# Editing a minibinder against a Glutamicibacter MepB family protein

The target was a MepB family protein from Glutamicibacter, possibly a single domain of it.

Target sequence: MQYAGLRRYLAQRGLPAESIETLELEEQGSDYGAALLRVGQQRWRVRIGRVTATKPGAFVAVWQRGADGQTRPFHDGPELEDLLVFVNEGPHSGVFHFTAQQQVELGIVRSHAQAGKRGFRLYPPWCHELNAQAKRTQRRQAPCFTEL

Starting minibinder sequence: MFETDEQLRRSMEELIGEFRAAVARGDLEDADNILIVAFRILNGYPRPTPESRRLRRRLRRLRRELARLE

Folding the sequences together gives this model.
């Protein structure tokens, strides 16, 4: 299974690995391991953040396609799944777990107040020497982060 | 679902507009994120057409312009 971090995360939460059911593989490019999962009674949207050598942190794509083929952010609402983004960089490993409310607060999804995003950058706590904007983003994301 | 050159062009123009707006307000982090998305959409387009090649050149130019602002 390509989700070793997911198993560690579930263990930390006291959940068995057998509680995972893949509902749908999501096409965000083949490199991302993107899926919609059922975990117990919850639905989780899972992504793998992409680390590059040229910029700190990781990048994740989180978009849907309409019938016309156009990409757009996911939308807020009662059915919005939690978003989990796993990040590995050298010896470091962690997961950002964003509830539906956190996705709204962080501007990740479309809402009344904000357009939402099709992709965004993640700054785990091990990222240092960030510029002022990236430091603010890291701080806002920190409550959602769990080291694995 | 297939994208045509026209669908691709519309998608790219929307993202380029969003990029320019982000730069205008000084949000260079968002501007960069928008370019990364645009390249991923373009990289997923199945055909190398004159239009898709022109759009890639536009995105490369915008990336260079963003690099000068950072």
């Amino acid at each position: 299974m390509q989700y070793a971090g997911l198993r560690r995360y579930l263990a930390q939460r006291g959940l068995p690995a057998e509680s995972i059911e893949t509902l749908e593989l999501e096409e965000q490019g083949s490199d991302y391991g993107a899926a919609l999962l059922r975990v117990g009674q919850q639905r989780w949207r899972v992504r793998i953040g992409r680390v590059t050598a040229t910029k700190p942190g990781a990048f994740v794509a989180v978009w849907q396609r309409g019938a016309d083929g156009q990409t757009r952010p996911f939308h807020d609402g009662p059915e919005l799944e939690d978003l989990l983004v796993f990040v590995n960089e050298g010896p470091h490993s962690g997961v950002f777990h964003f509830t539906a409310q956190q996705q709204v607060e962080l501007g990740i999804v479309r809402s009344h107040a904000q357009a939402g995003k099709r992709g965004f950058r993640l700054y785990p706590p091990w990222c240092h020497e960030l510029n002022a904007q990236a430091k603010r983003t890291q701080r806002r994301q920190a409550p959602c982060f769990t080291e694995l | 679902m297939f994208e045509t050159d026209e669908q691709l062009r519309r998608s790219m123009e929307e993202l380029i507009g969003e990029f320019r707006a982000a730069v205008a307000r000084g949000d260079l982090e968002d501007a960069d994120n928008i370019l990364i998305v645009a390249f991923r959409i373009l990289n997923g387009y199945p055909r190398p057409t004159p239009e898709s090649r022109r759009l890639r050149r536009r995105l490369r130019r915008l990336r260079r312009e963003l690099a000068r602002l950072e």

All structures and binding outcomes described here were computed, and none was measured experimentally.

## Step 1: L28E, E29Q and I41T

In the binder's second helix, L28 had no stable contact, E29 hydrogen-bonded to target Y123 and T137 and lay against Q133, and I41 rested on target W63 and T71. After these edits, the binder was predicted to hold the target about as tightly as the starting design, which remained the running best. E28 only grazed target Q133, and T41 lost its contacts. Q29 kept target Q133 and T137 but not Y123, suggesting that the Y123 bond was dispensable.

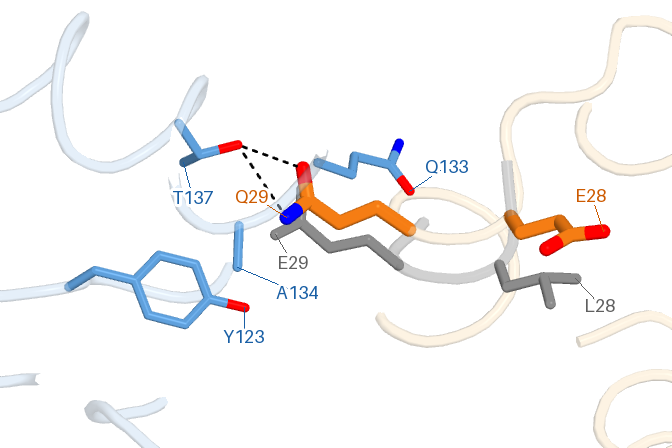
E29Q and L28E near target Y123, Q133 and T137, with old side chains gray, new ones orange and target residues blue. The close-ups each come from a single predicted structure, whose polar contacts are dashed; some don't hold up in repeat predictions, and the text doesn't count them.

## Step 2: N33R and I41V

Binder N33, in helix 2, lay against target F59 and F120, and I41 against target W63 and T71. After the edits, predicted affinity was far lower, and the pair was discarded. No reliable pose emerged. A long, positive arginine may have been unwelcome near target K117 and R121.

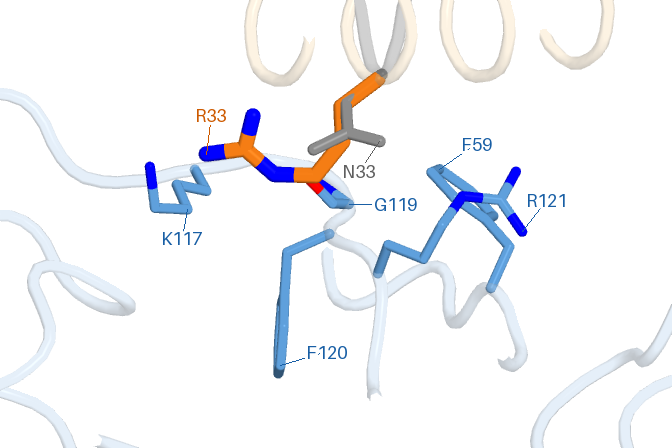
N33R superposed on the earlier pose, with target F59, K117, F120 and R121.

## Step 3: D27K and I36R

Binder D27, in the loop before helix 2, hydrogen-bonded to target Q133, while I36, within that helix, leaned on target F59. The variant seemed, by prediction, to bind far less strongly than the running best and was dropped. It could not be placed with confidence. Both edits added positive charge, plausibly a poor match for a surface bearing target K55 and R121.

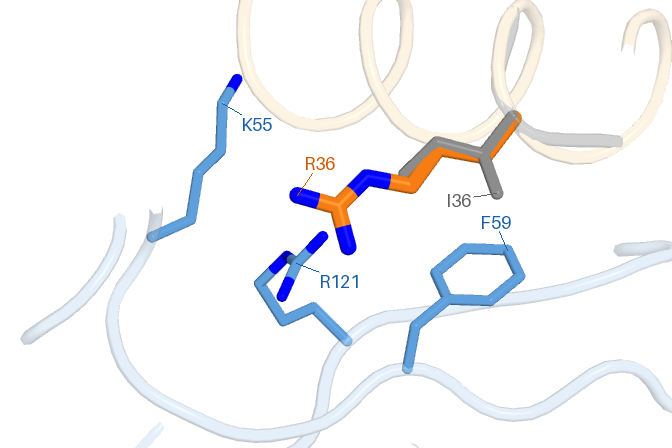
I36R overlaid on the earlier pose, with target K55, F59 and R121.

## Step 4: E29R, N33G and I41F

Along helix 2, binder E29 engaged target Y123, Q133 and T137, N33 met target F59 and F120, and I41 met target W63 and T71. Together the edits were a computed loss for binding and were rejected. R29 lost the hydrogen bonds and approached the like-charged target K55, while G33 scarcely reached target F59. These changes probably outweighed the added contact of F41 with target R118.

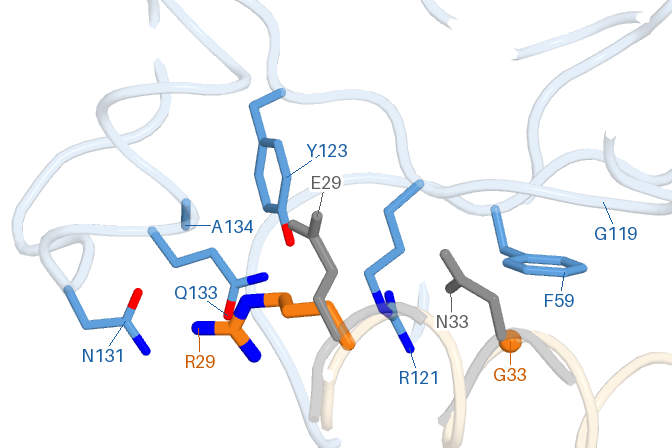
E29R and N33G beside target F59, R121, Y123 and Q133.

## Step 5: R10Q and E70A

Binder R10, in helix 1, only brushed target Q70, and the binder's terminal E70 had no lasting contact. Once the edits were introduced, the modelled interaction persisted essentially unaltered, and the running best stood. Q10 likewise brushed target Q70 and A70 stayed clear, consistent with both positions being peripheral.

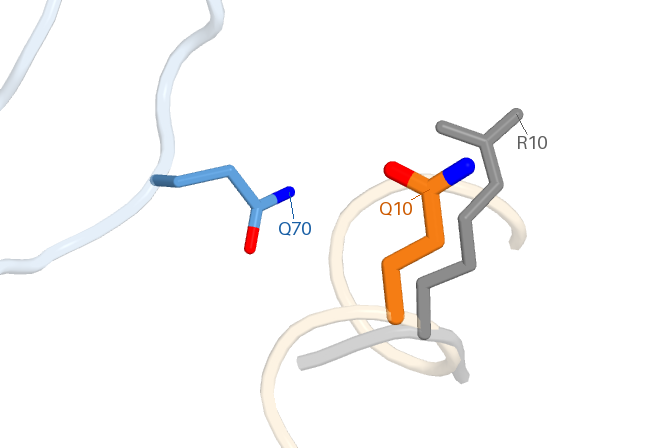
R10Q next to target Q70.

## Step 6: N33D

This edit replaced an amide with a similarly sized carboxylate where binder helix 2 met target F59 and F120. Predicted affinity after N33D stood above that of the running best, and the edit was carried forward. D33 kept the same partners, while binder F2, E29 and V37 gained packing against target Q70, T137 and G119, respectively. The negative charge may have complemented nearby target K117 and R121, although D33 showed no salt bridge.

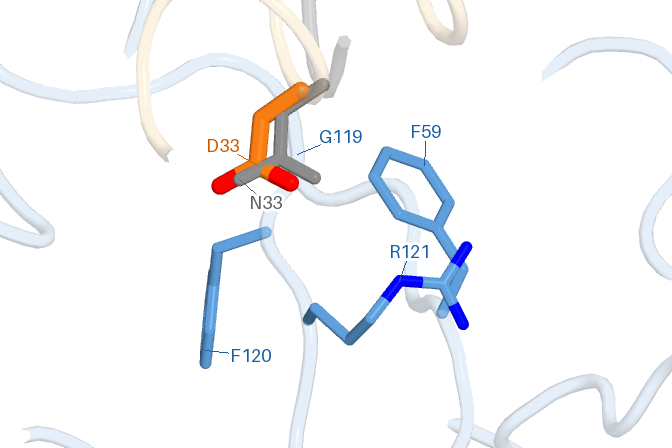
N33D with target F59, G119, F120 and R121.

## Step 7: G44M

Binder G44, late in helix 2, made no persistent target contact. After G44M, the binder was expected to hold on about as tightly as the running best, so the edit was not retained. The methionine reached target G29 and W63, but this extra packing apparently brought little by itself.

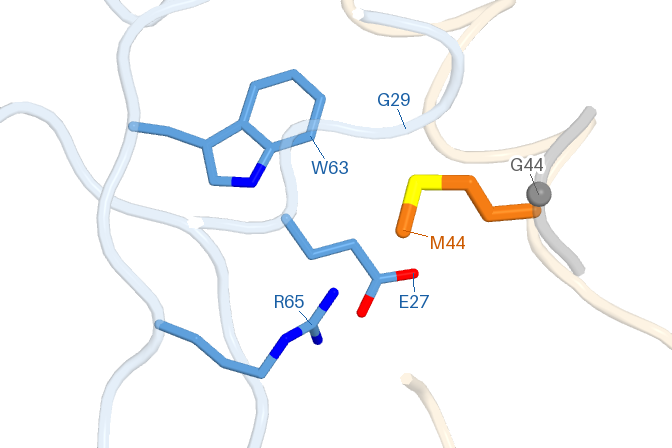
G44M with target E27, G29, W63 and R65.

## Step 8: F2I and E29A

Binder F2, in the N-terminal loop, lay against target G69 and Q70. Binder E29 hydrogen-bonded to target Y123 and T137 and also contacted Q133. After the edits, computed affinity was lower, and neither was kept. I2 merely skimmed target R65 and G69, and A29 skimmed target Q133. Unlike glutamine in step 1, alanine could not hydrogen-bond to target T137, a likely contributor.

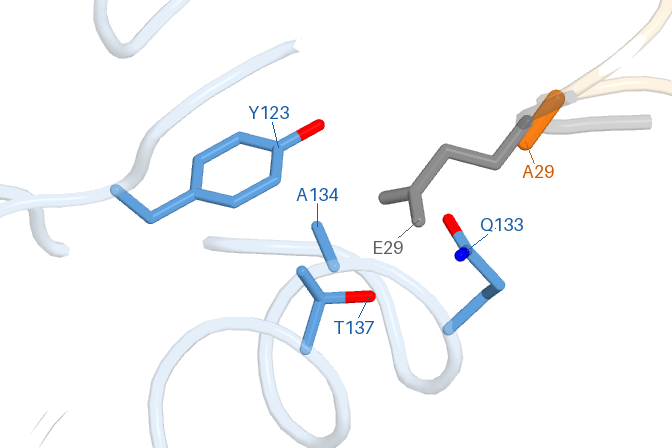
E29A facing target Y123, Q133, A134 and T137.

## Step 9: E18Y and D33V

Binder E18, in helix 1, formed a salt bridge with target R118, and D33 sat against target F59 and F120. The variant appeared in the model to bind less strongly than the running best and was set aside. Y18 hydrogen-bonded to target R118 and lay against it, V33 contacted target G119, F120 and R121, and binder Q7 lost its backbone hydrogen bond with target Q70. The new contacts presumably could not make up for removing two carboxylates from a basic region.

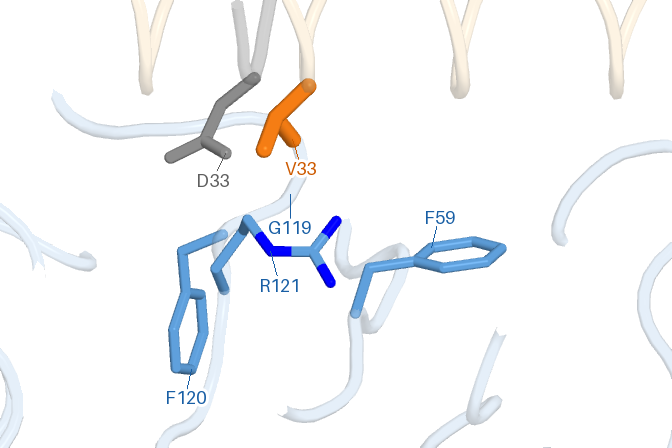
D33V with target F59, G119, F120 and R121.

## Step 10: L15R, D27T and R40F

Binder L15, in helix 1, rested on target R118, and D27 hydrogen-bonded to target Q133. Binder R40, in helix 2, paired with target D31 and touched target F59. The combination was a predicted loss for binding and was not adopted. F40 settled against target F59, A61 and W63, but T27 lost its hydrogen bond. R15 put positive charge beside target R118, whose salt bridge with binder E14 disappeared. Repulsion may therefore have masked any benefit from F40.

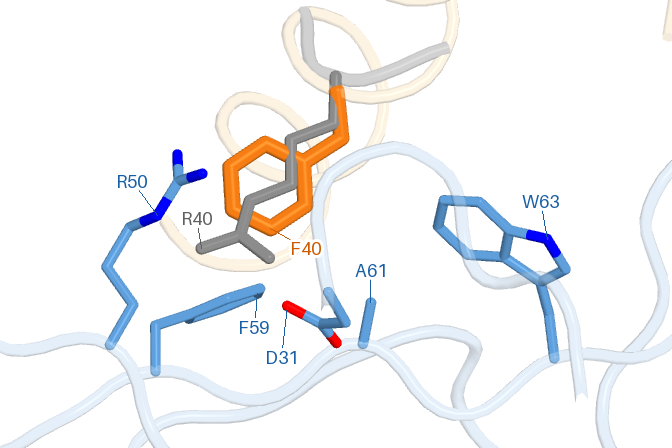
R40F with target D31, R50, F59, A61 and W63.

## Step 11: M1L, E18R and I41K

The binder's terminal M1 grazed target R65, E18 paired with target R118, and I41 covered target W63 and T71. Once the edits were introduced, the modelled interaction weakened sharply, and the running best was unchanged. No trustworthy pose was obtained. Reversing a charge opposite target R118 and placing lysine on a largely nonpolar patch were both plausible causes.

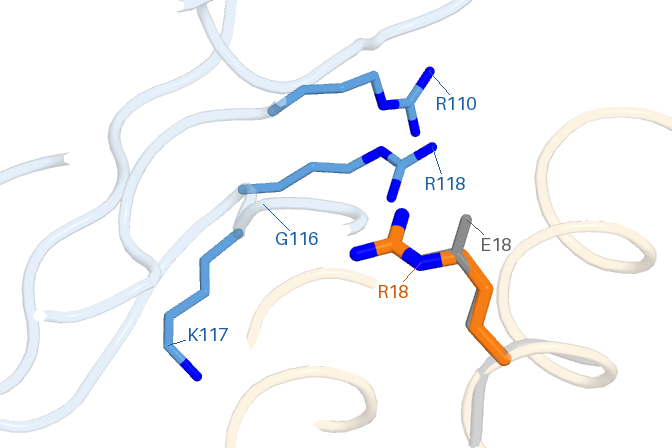
E18R mapped onto the earlier pose, with target R110, K117 and R118.

## Step 12: D5E and S11Q

In binder helix 1, D5 had no stable contact, and S11 made a backbone hydrogen bond with target Q70. Predicted affinity after the edits stood above that of the running best, and both were carried forward. E5 remained uninvolved. Q11 kept the existing bond, lay against target Q70 and T71, and hydrogen-bonded to both the backbone and side chain of T71. Its longer reach was the likelier source of the gain, though it was not tested alone.

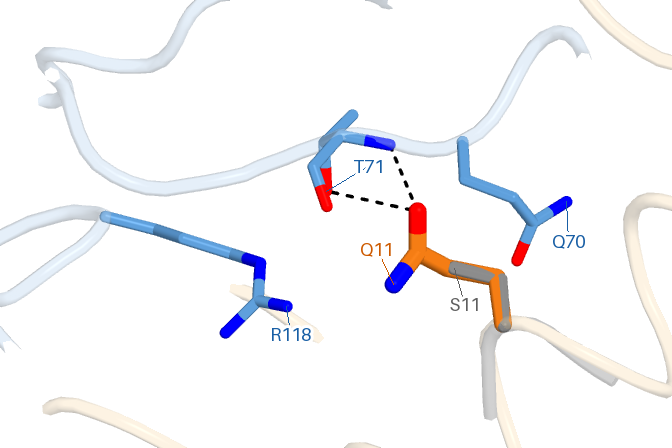
S11Q with target Q70, T71 and R118.

## Step 13: F2Y and Q11Y

Binder F2 no longer had a consistent contact, whereas Q11 hydrogen-bonded to target Q70 and T71. After the edits, the binder was predicted to hold on far more loosely than the running best, and both were discarded. Y2 found no partner. Y11 still touched both target residues but kept only its hydrogen bond to the T71 backbone, and binder V37 and I41 came off target W63. The bulky ring may have disturbed the seating of both helices.

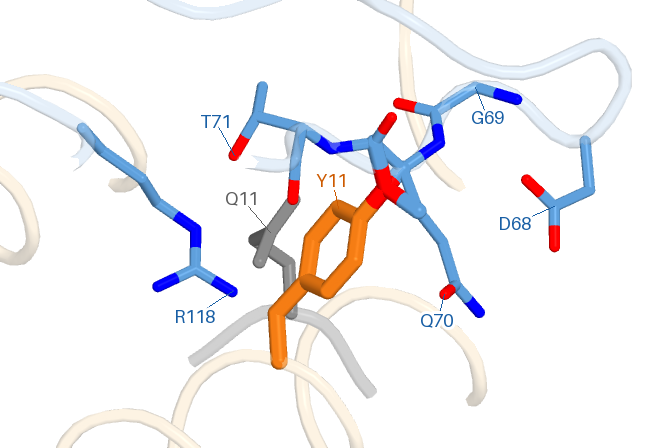
Q11Y with target D68, Q70, T71 and R118.

## Step 14: F2D, L15V and E29T

Binder F2 was disengaged, L15 lay on target R118, and E29 engaged target Y123, Q133 and T137. After the edits, expected affinity was much lower, and the variant was rejected. D2 made no lasting contact, V15 hardly reached target R118, and T29 only skimmed target Y123 and N131. Both branched side chains were probably too short, and a new salt bridge from binder D33 to target R121 did not compensate.

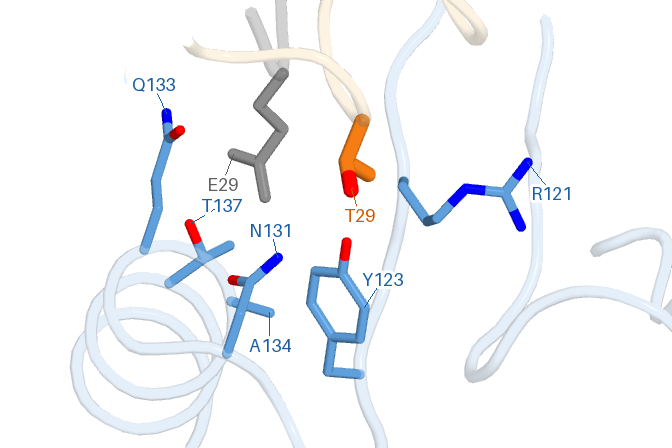
E29T with target Y123, N131, Q133 and T137.

## Step 15: E3M, R40I and G44M

Binder E3, in the N-terminal loop, formed a salt bridge with target R65. Binder R40 paired with target D31 and touched F59 but lay near the like-charged target R50, while G44 had no contact. The variant seemed, by computation, to bind more strongly than the running best, and all three edits were carried forward.

M3 made only glancing contacts, and binder F2 gained a backbone hydrogen bond with target R65. I40 nestled against target Y32, F59 and W63, with M44 against target G29 and W63. Since G44M alone had been neutral, better nonpolar packing and relief of repulsion at position 40 offered a plausible explanation, but the edits may have acted jointly.

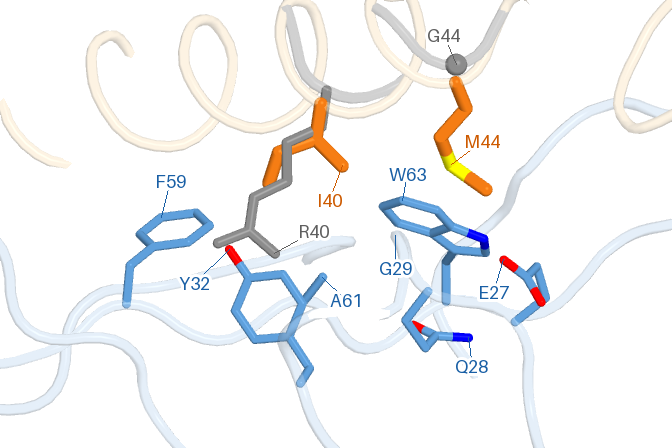
R40I and G44M with target G29, Y32, F59 and W63.

## Step 16: Q11A, D33N and I40L

Binder Q11 hydrogen-bonded to target Q70 and T71, D33 met target F59 and F120, and I40 met target Y32, F59 and W63. The set amounted to a modelled loss for binding and was not kept. A11 lost the hydrogen bonds, N33 kept its contacts but surrendered the charge favored in step 6, and L40 lost target F59. Any of these could have contributed.

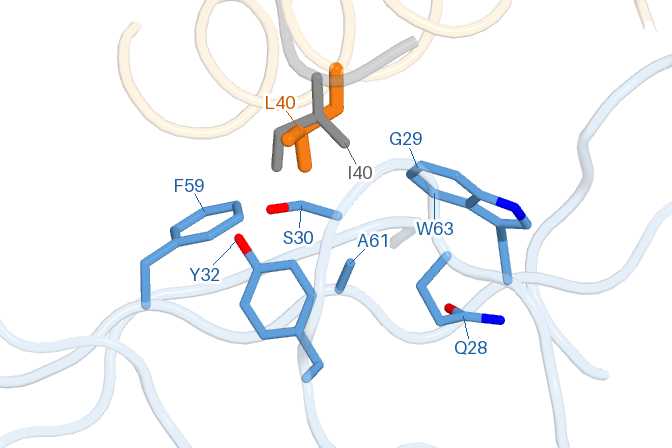
I40L with target Y32, F59, A61 and W63.

## Step 17: E29R and D33P

Early in binder helix 2, E29 hydrogen-bonded to target Y123, Q133 and T137, and D33 lay against target F59 and F120. Once the edits were introduced, the predicted interaction weakened greatly, and the pair was dropped. R29 again lost the hydrogen bonds and neared target K55. P33 contacted target F59, F120 and R121, but proline lacks both the negative charge and a backbone NH, and may have strained the helix.

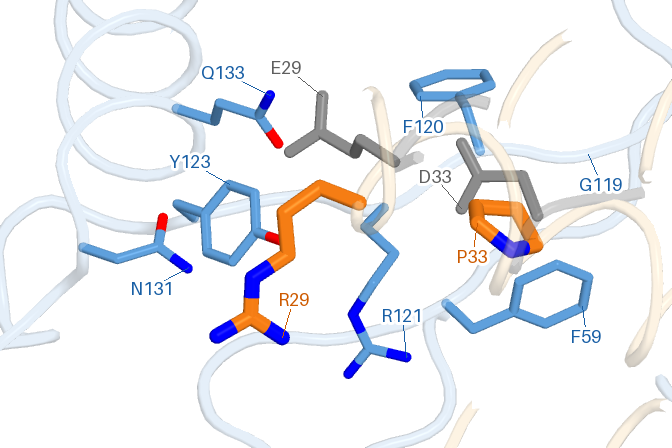
E29R and D33P with target F59, R121, Y123 and Q133.

## Step 18: F2M, V37W and I40K

Binder F2 lay against target R65 and shared a backbone hydrogen bond with it. In helix 2, V37 contacted target F59, W63 and R118, and I40 contacted target Y32, F59 and W63. Computed affinity after the edits stood far below that of the running best, which was retained. M2 only brushed target R65, and K40 hydrogen-bonded to target Y32 but left W63. W37 reached target A61 and T71, yet binder I41 lost its packing, suggesting crowding by the large ring.

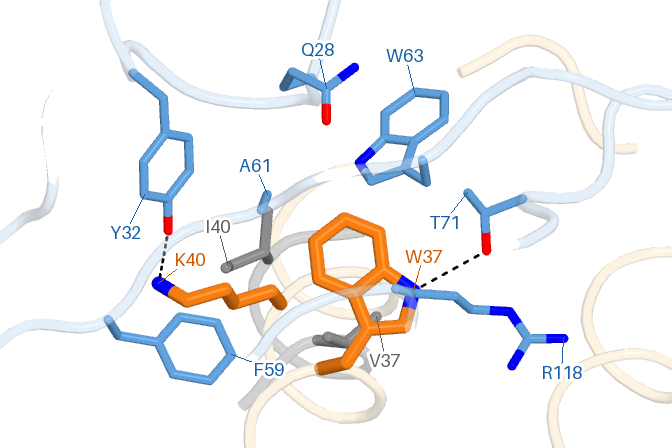
V37W and I40K with target Y32, F59, W63, T71 and R118.

## Final design

The overall best design came from step 15 and carried E3M, D5E, S11Q, N33D, R40I and G44M. It had a confidently modelled interface and was predicted to bind far more strongly than the starting design.

Final sequence: MFMTEEQLRRQMEELIGEFRAAVARGDLEDADDILIVAFIILNMYPRPTPESRRLRRRLRRLRRELARLE

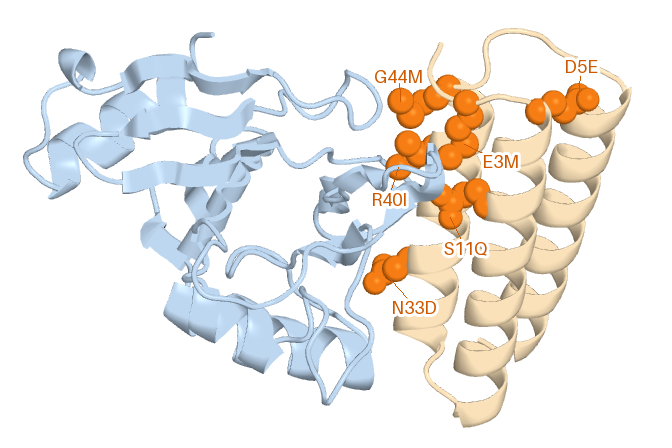
The final complex, with the target pale blue, the binder pale orange and side chains differing from the start as orange spheres.

## What the target wants from a binder

The predictions favored a nonpolar face on helix 2, with binder I36, V37, I40, I41 and M44 spread over the patch formed by target Y32, F59 and W63. Its far end was less demanding: a variant with threonine at position 41 was tolerated, and M44 alone added no clear benefit.

Around this face, they favored acidic side chains opposite basic ones: binder E14 and E18 at target R118, supported by binder L15, with binder D30 at target K117 and binder D32 at target K55. Aspartate at binder position 33 was the only edit shown to help in isolation. Long polar side chains suited two further sites: glutamine at binder position 11 for target Q70 and T71, and glutamate or glutamine at binder position 29 for target Q133 and T137.

The predictions disfavored new arginines or lysines at the interface, short side chains at positions 11, 15 and 29, large rings at 11 and 37, and proline at 33. These cautions came from combined edits, so each individual penalty remains an inference.